Target, UTP--glucose-1-phosphate uridylyltransferase from Pentapetalae (possibly one domain of it): MINLGSEFEKISDFLSRFRSIPSIIELDSLTVRGDVWFGENITLKGRVSIAAKPGMKLEIPDGVVIENKDISEAVDM

Starting nanobody, numbered sequentially along the chain: QVQLQESGGGLVQAGGSLRLSCAASGSIASINAVGWYRQAPGKQREFVAISILGSTNYAGSVKGRFTISRDNAKNTVYLQMNSLEPEDTAVYYCDMAYSNKEYWGQGTQVTVSA

Modelled complex:
Amino acid sequence: MINLGSEFEKISDFLSRFRSIPSIIELDSLTVRGDVWFGENITLKGRVSIAAKPGMKLEIPDGVVIENKDISEAVDM
Amino acid sequence: QVQLQESGGGLVQAGGSLRLSCAASGSIASINAVGWYRQAPGKQREFVAISILGSTNYAGSVKGRFTISRDNAKNTVYLQMNSLEPEDTAVYYCDMAYSNKEYWGQGTQVTVSA
Repeated sequence: MINLGSEFEKISDFLSRFRSIPSIIELDSLTVRGDVWFGENITLKGRVSIAAKPGMKLEIPDGVVIENKDISEAVDM
Repeated sequence: QVQLQESGGGLVQAGGSLRLSCAASGSIASINAVGWYRQAPGKQREFVAISILGSTNYAGSVKGRFTISRDNAKNTVYLQMNSLEPEDTAVYYCDMAYSNKEYWGQGTQVTVSA
């Protein structure tokens, strides 16, 4: 139910792009594509899709709750 | 101070199978990511397989032939390698994100003869 892209082929890339492990207790599915960076204390619920636009870095702010959303820009949060 | 030890390498004929093991000195129940990488003589280390938060991904050259898995009761991660070819000859390394730190094993040699 979690699908990460090729940006996560190195453990060091995982460690740098996840400042803390998101809460996934209520997560049904997560798809991540592109250059996505997660802040601290994030909660993911339901069906979540996060896709950075080609050539762009997408930063997920600390403390956000994302539920049943498709995120491609900071304003979608 | 987690120690990782790979084992299960060796010499095998093309078409054969091996299962590599990566044993950890501590519990792996809470590890968030584990990866396998390999380095052939004269080449750079390359990605083979990774598991992050239950997601798995494989290098294209091994997809369908290699499978990453774990046994939390044994604190061990595995790489099942089927349909081995001479091009799979390399030293294989495991790598873990354990307690937000990265740990590497020392490697195990896999040699696939034609």

Binding was never measured; all structures and effects described here came from computational prediction.

## Mutant 1: S55R and K101R

Ser55 in the binder's CDR2 lay against target Ile2 and hydrogen-bonded to its backbone, while Lys101 in CDR3 grazed target Leu15. With both changes, predicted affinity fell sharply. No reliable binding pose emerged. Arginine may have been too bulky beside Ile2, but the two changes were not separated.

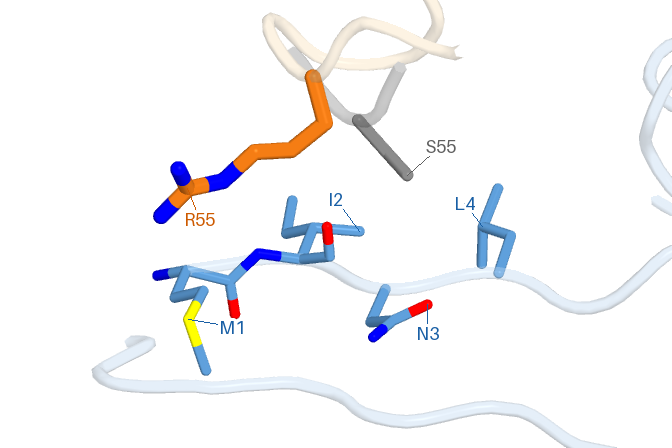
S55R beside target Met1, Ile2, Asn3 and Leu4, with the old side chain gray, the new one orange and target residues blue. Only one of the repeated predictions is pictured each time, with dashes for its possible hydrogen bonds; some don't hold up in repeat predictions, and the text doesn't count them.

## Mutant 2: A33Y and E102V

Ala33 in CDR1 rested on target Phe14, and Glu102 in CDR3 on target Ile11, both helix residues. The pair was predicted to be highly detrimental to binding. The complex could not be modelled with confidence, perhaps because a tyrosine ring crowded the helix, although Val102 may have contributed.

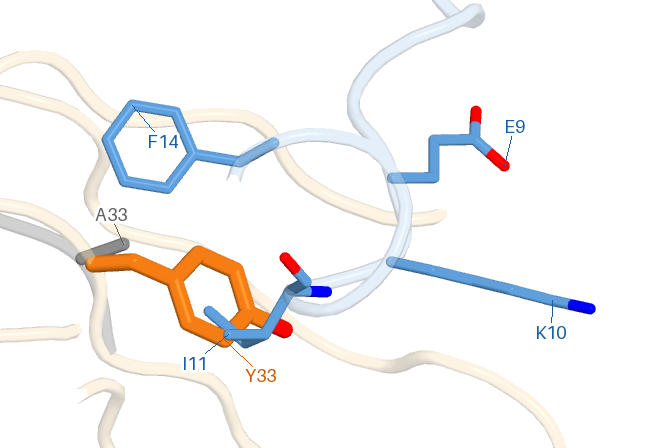
A33Y, laid onto the earlier design's pose, with target Glu9, Lys10, Ile11 and Phe14.

## Mutant 3: A33L and L53Y

Ala33 and CDR2's Leu53 both contacted target Phe14. Together, these changes read as a major loss for predicted binding. The binder's placement became uncertain. Enlarging two side chains around the same ring could have overfilled the space.

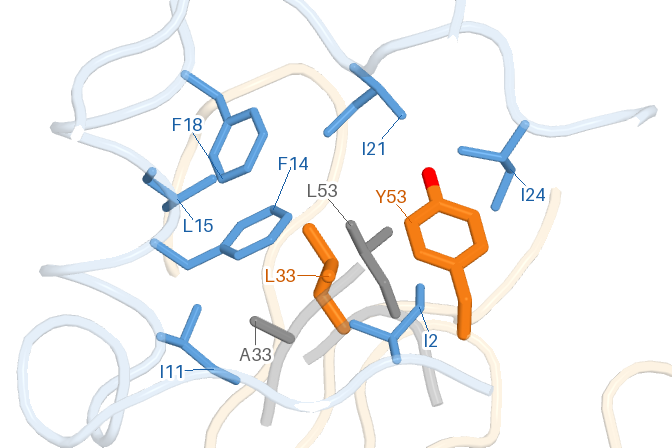
A33L and L53Y with target Ile2, Ile11, Phe14, Leu15, Phe18, Ile21 and Ile24.

## Mutant 4: N100R

Asn100 in CDR3 only brushed target Leu15. Following N100R, predicted affinity increased relative to the running best, still the starting design. Arg100 lay along Leu15 and hydrogen-bonded to the backbones of target Leu15 and Phe18. Its long chain and guanidinium tip probably reached carbonyls that asparagine could not. Binder Asn32 lost contact with target Phe14, and binder Tyr37 its bond to target Ile11, but N100R was carried forward.

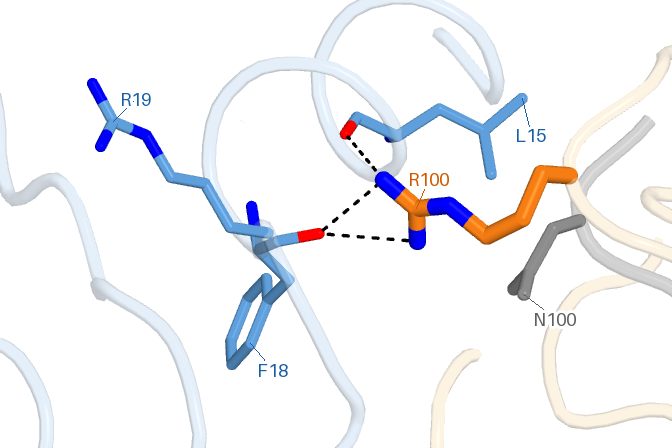
N100R with target Leu15, Phe18 and Arg19.

## Mutant 5: R100K and E102K

Arg100 held its two backbone bonds, and Glu102 touched target Ile11 and Ser12. Both became lysine, and severe impairment of binding was predicted. No dependable pose remained. Lysine keeps arginine's charge but lacks its broad hydrogen-bonding head; either that or the charge reversal at 102 could have been responsible.

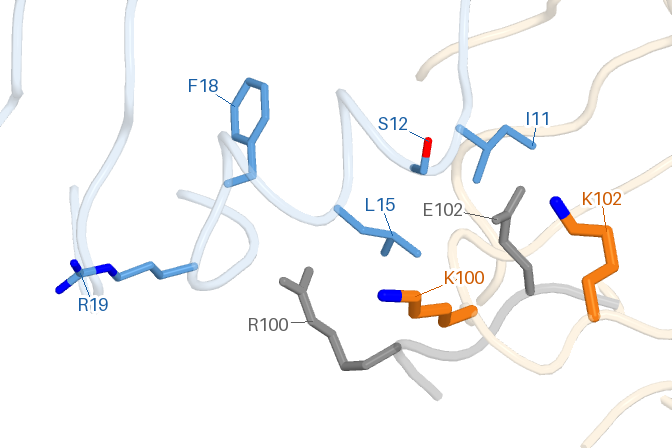
R100K and E102K, laid onto the earlier design's pose, with target Ile11, Ser12, Leu15, Phe18 and Arg19.

## Mutant 6: I50L

Ile50 in CDR2 spanned target Glu9, Lys10 and Ile11. With I50L, affinity was expected to decrease. Leucine lost Lys10, and binder Ile52 lost target Phe8. Tyr37 regained its Ile11 bond and Leu53 reached target Ile2, apparently without compensating. Isoleucine's branch close to the backbone may have fitted this stretch better.

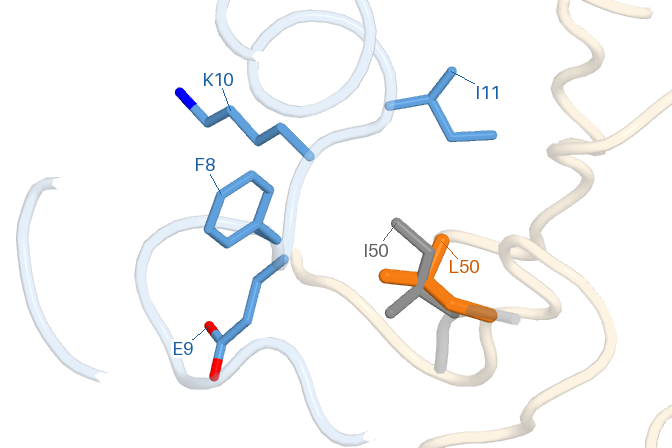
I50L with target Phe8, Glu9, Lys10 and Ile11.

## Mutant 7: G35S

Gly35 in CDR1 made only glancing contact with target Ile11. For modelled binding, G35S was strongly detrimental. Serine pressed against Ile11, and binder Asn32 and Ala97 picked up target Phe14. However, framework Tyr37 lost its hydrogen bond to the backbone of target Glu9, and framework Phe47 lost contact with the same residue. Even a small side chain seemed to lever the target off the framework.

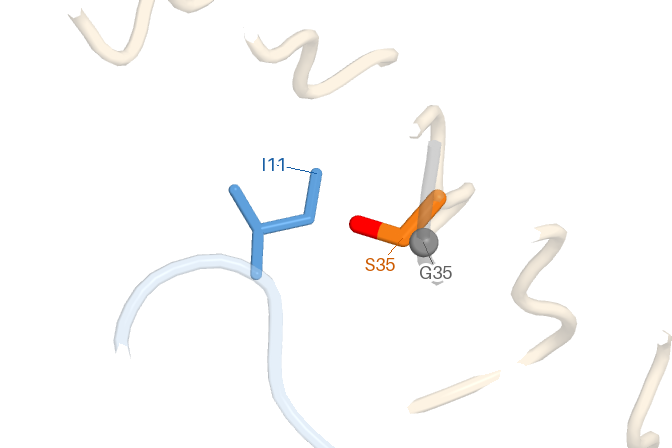
G35S with target Ile11.

## Mutant 8: L53P

In the running best, Leu53 touched target Phe14, Phe18 and Ile21. L53P amounted to a heavy loss for predicted binding. No convincing pose was found. Proline probably fell short of this hydrophobic patch, and its rigid ring may have distorted CDR2.

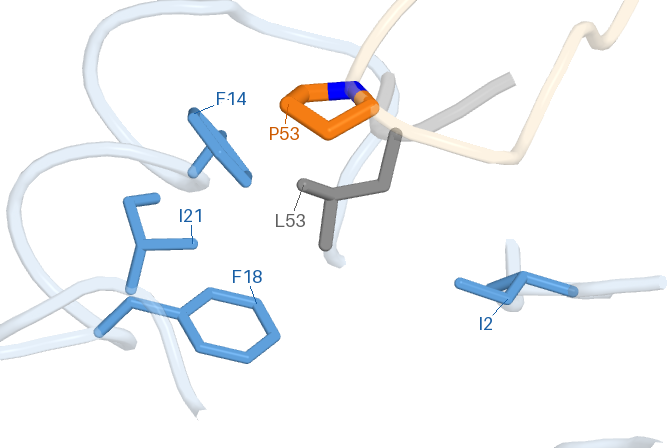
L53P with target Ile2, Phe14, Phe18 and Ile21.

## Mutant 9: N32Y

Asn32 in CDR1 rested against Ile21 in a target loop. Following N32Y, computed affinity decreased relative to the running best. Tyrosine kept that contact without adding others, while Leu53 lost target Phe14. The larger ring may have disturbed the neighboring packing.

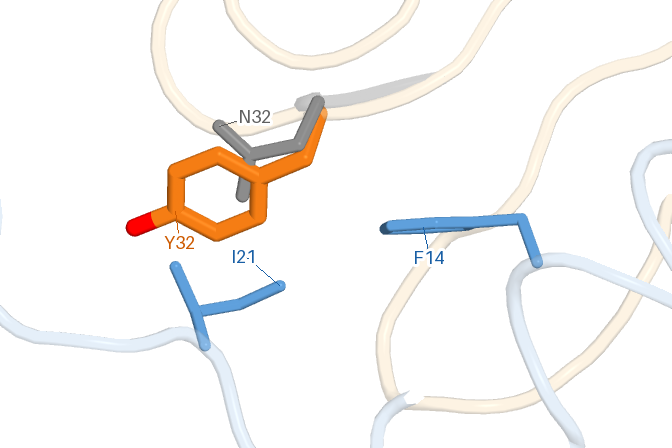
N32Y with target Phe14 and Ile21.

## Mutant 10: G35Q

Gly35, at the fringe of target Ile11, was changed to glutamine. Marked impairment of binding was predicted. Gln35 contacted Ile11 and hydrogen-bonded to its backbone, and Asn32 regained target Phe14. As with serine, though, Tyr37 and Phe47 both let go of target Glu9. The new bond apparently could not make up for the displaced framework contacts.

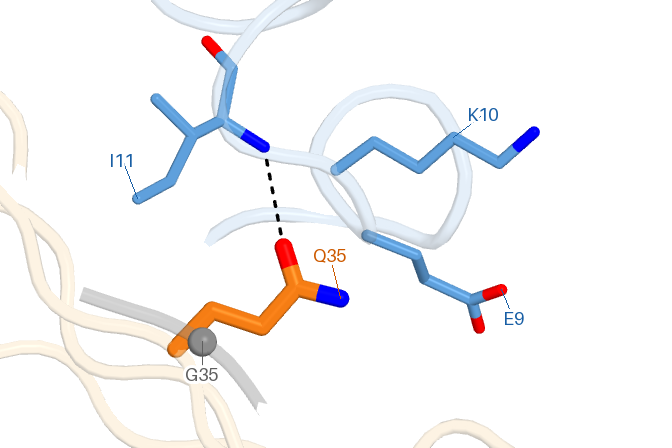
G35Q with target Glu9, Lys10 and Ile11.

## Mutant 11: V34T and S55G

Val34 in CDR1 skimmed target Ile11, and Ser55 contacted the strand residue Ile2 and bonded to its backbone. With both changes, predicted affinity rose substantially. Thr34 still only skimmed Ile11, and Gly55 gave up the bond and nearly all contact with Ile2. Leu53 gained target Pro22, while Ile52 lost target Phe8.

These contacts did not readily explain the gain. Glycine may have let CDR2 settle better, but neither change was tested alone. Both were carried forward with N100R.

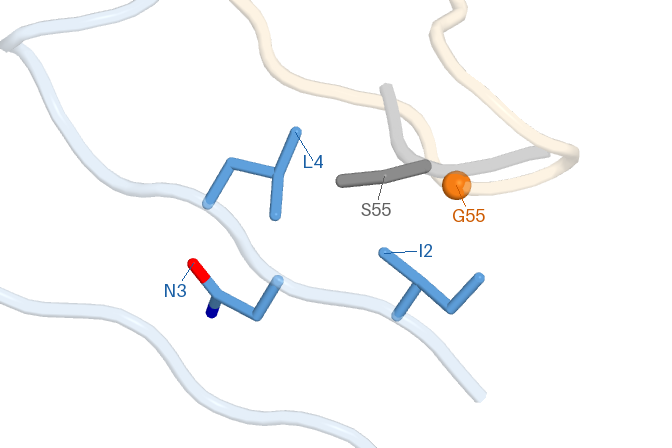
S55G with target Ile2, Asn3 and Leu4.

## Mutant 12: T34V and D95L

Thr34 lay at the edge of target Ile11, and Asp95 in CDR3 sat against it. The combination was predicted to be very detrimental to binding. The model gave no trustworthy pose. Earlier designs had docked with Val34, so suspicion fell on Leu95, which may have fitted poorly despite its hydrophobic partner. Its effect was not isolated.

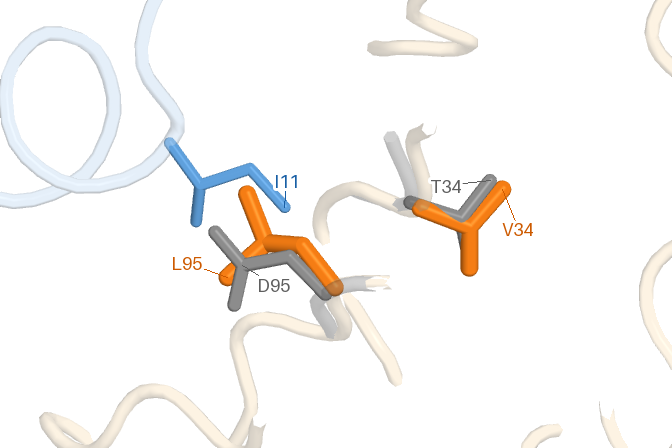
D95L and T34V, laid onto the earlier design's pose, with target Ile11.

## Mutant 13: A97L

Ala97 in CDR3 touched target Leu15. A97L came out as a large loss for predicted binding. Leucine contacted target Ile11, Phe14 and Leu15, but Ile50 lost target Glu9. The extra bulk probably shifted the helix from its preferred seat.

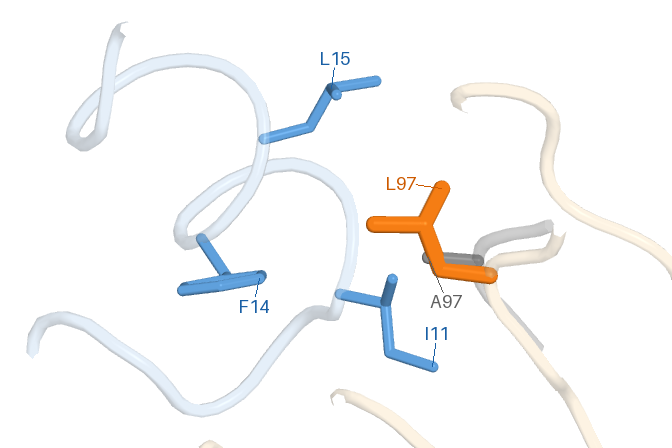
A97L with target Ile11, Phe14 and Leu15.

## Mutant 14: L53F

Leu53 now lay against target Phe14, Phe18 and Pro22. Following L53F, predicted affinity was roughly maintained. Phenylalanine kept those partners and added target Ile2 and Ile24. Tyr37 regained its Ile11 bond, while Ala33 lost Ile11. The patch seemed roomy enough for a ring without rewarding it, and the running best kept leucine.

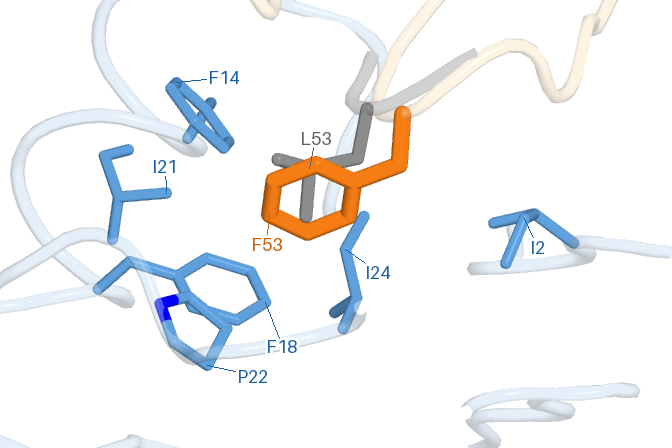
L53F with target Ile2, Phe14, Phe18, Ile21, Pro22 and Ile24.

## Mutant 15: A33F

Ala33 sat against target Ile11 and Phe14. It became phenylalanine, and the predicted result was severe impairment. No pose could be assigned confidently. This single change suggested that position 33 had little spare room, consistent with the earlier mutants carrying tyrosine or leucine there.

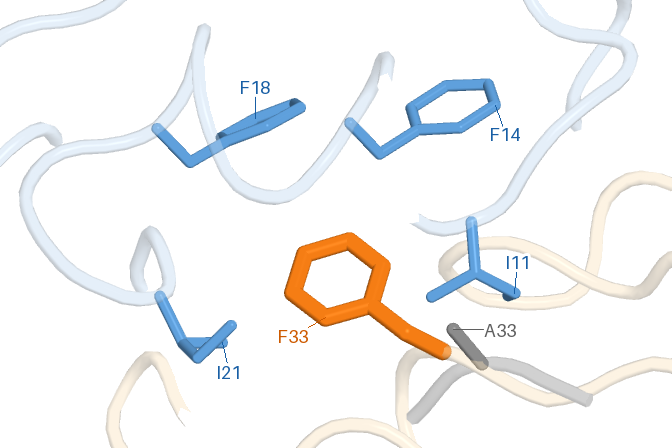
A33F with target Ile11, Phe14, Phe18 and Ile21.

## Mutant 16: G35T and T56S

Gly35 grazed target Ile11, and Thr56 in CDR2 grazed target Ile2. With both changes, affinity was expected to drop steeply. The binding pose was unresolved. The serine and glutamine results made Thr35 the likelier cause, although T56S could not be excluded.

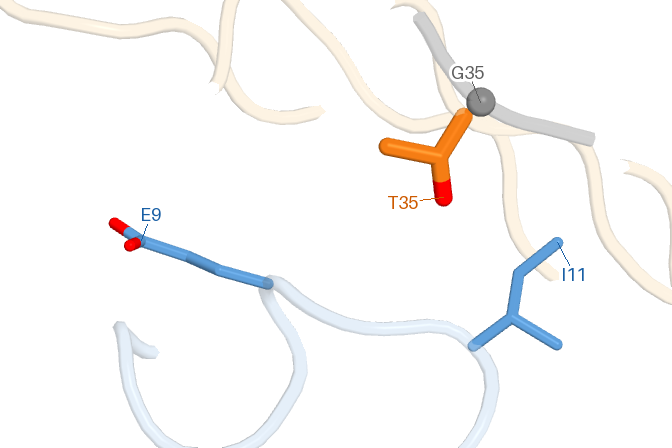
G35T with target Glu9 and Ile11.

## The final design

The best design overall was mutant 11, carrying V34T, S55G and N100R. It had a confidently modelled interface and was predicted to bind far better than the starting nanobody.

Final sequence: QVQLQESGGGLVQAGGSLRLSCAASGSIASINATGWYRQAPGKQREFVAISILGGTNYAGSVKGRFTISRDNAKNTVYLQMNSLEPEDTAVYYCDMAYSRKEYWGQGTQVTVSA

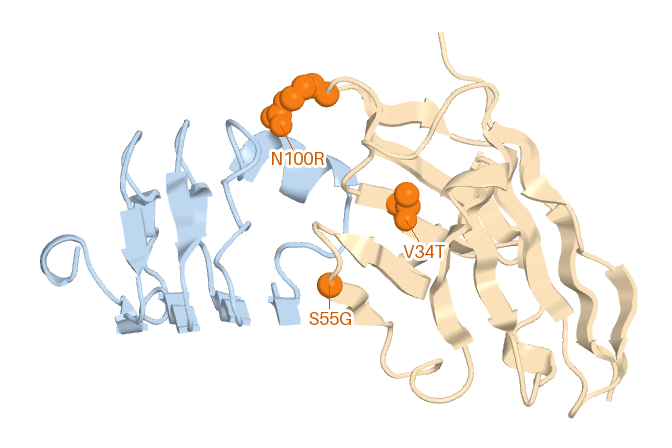
The final complex, with the target pale blue, the binder pale orange and side chains that differ from the start as orange spheres.

## What the target wants

The predictions favored a close fit around the target's helical Ile11, Phe14 and Leu15, using small binder residues: Ala33, Gly35 and Ala97. Asp95 and Glu102 also bordered Ile11, and mutants replacing either fared badly, though always with a second change.

On one side, Tyr37 bonded to the backbone of target Glu9, supported by Phe47 and the branched Ile50. On the other, Ile52 covered target Leu4 and Phe14, Asn32 met target Ile21, and position 53 suited a sizeable hydrophobe, leucine or phenylalanine, against target Phe14, Phe18 and Pro22. Arginine was favored at 100, where it reached the backbones of target Leu15 and Phe18. Thr34 and Gly55 were favored as a pair.

The predictions argued against any of the side chains tried at 35, extra bulk at 32, 33 or 97, leucine at 50 and proline at 53. They also warned against new contacts that came at the cost of the binder's hold on target Glu9.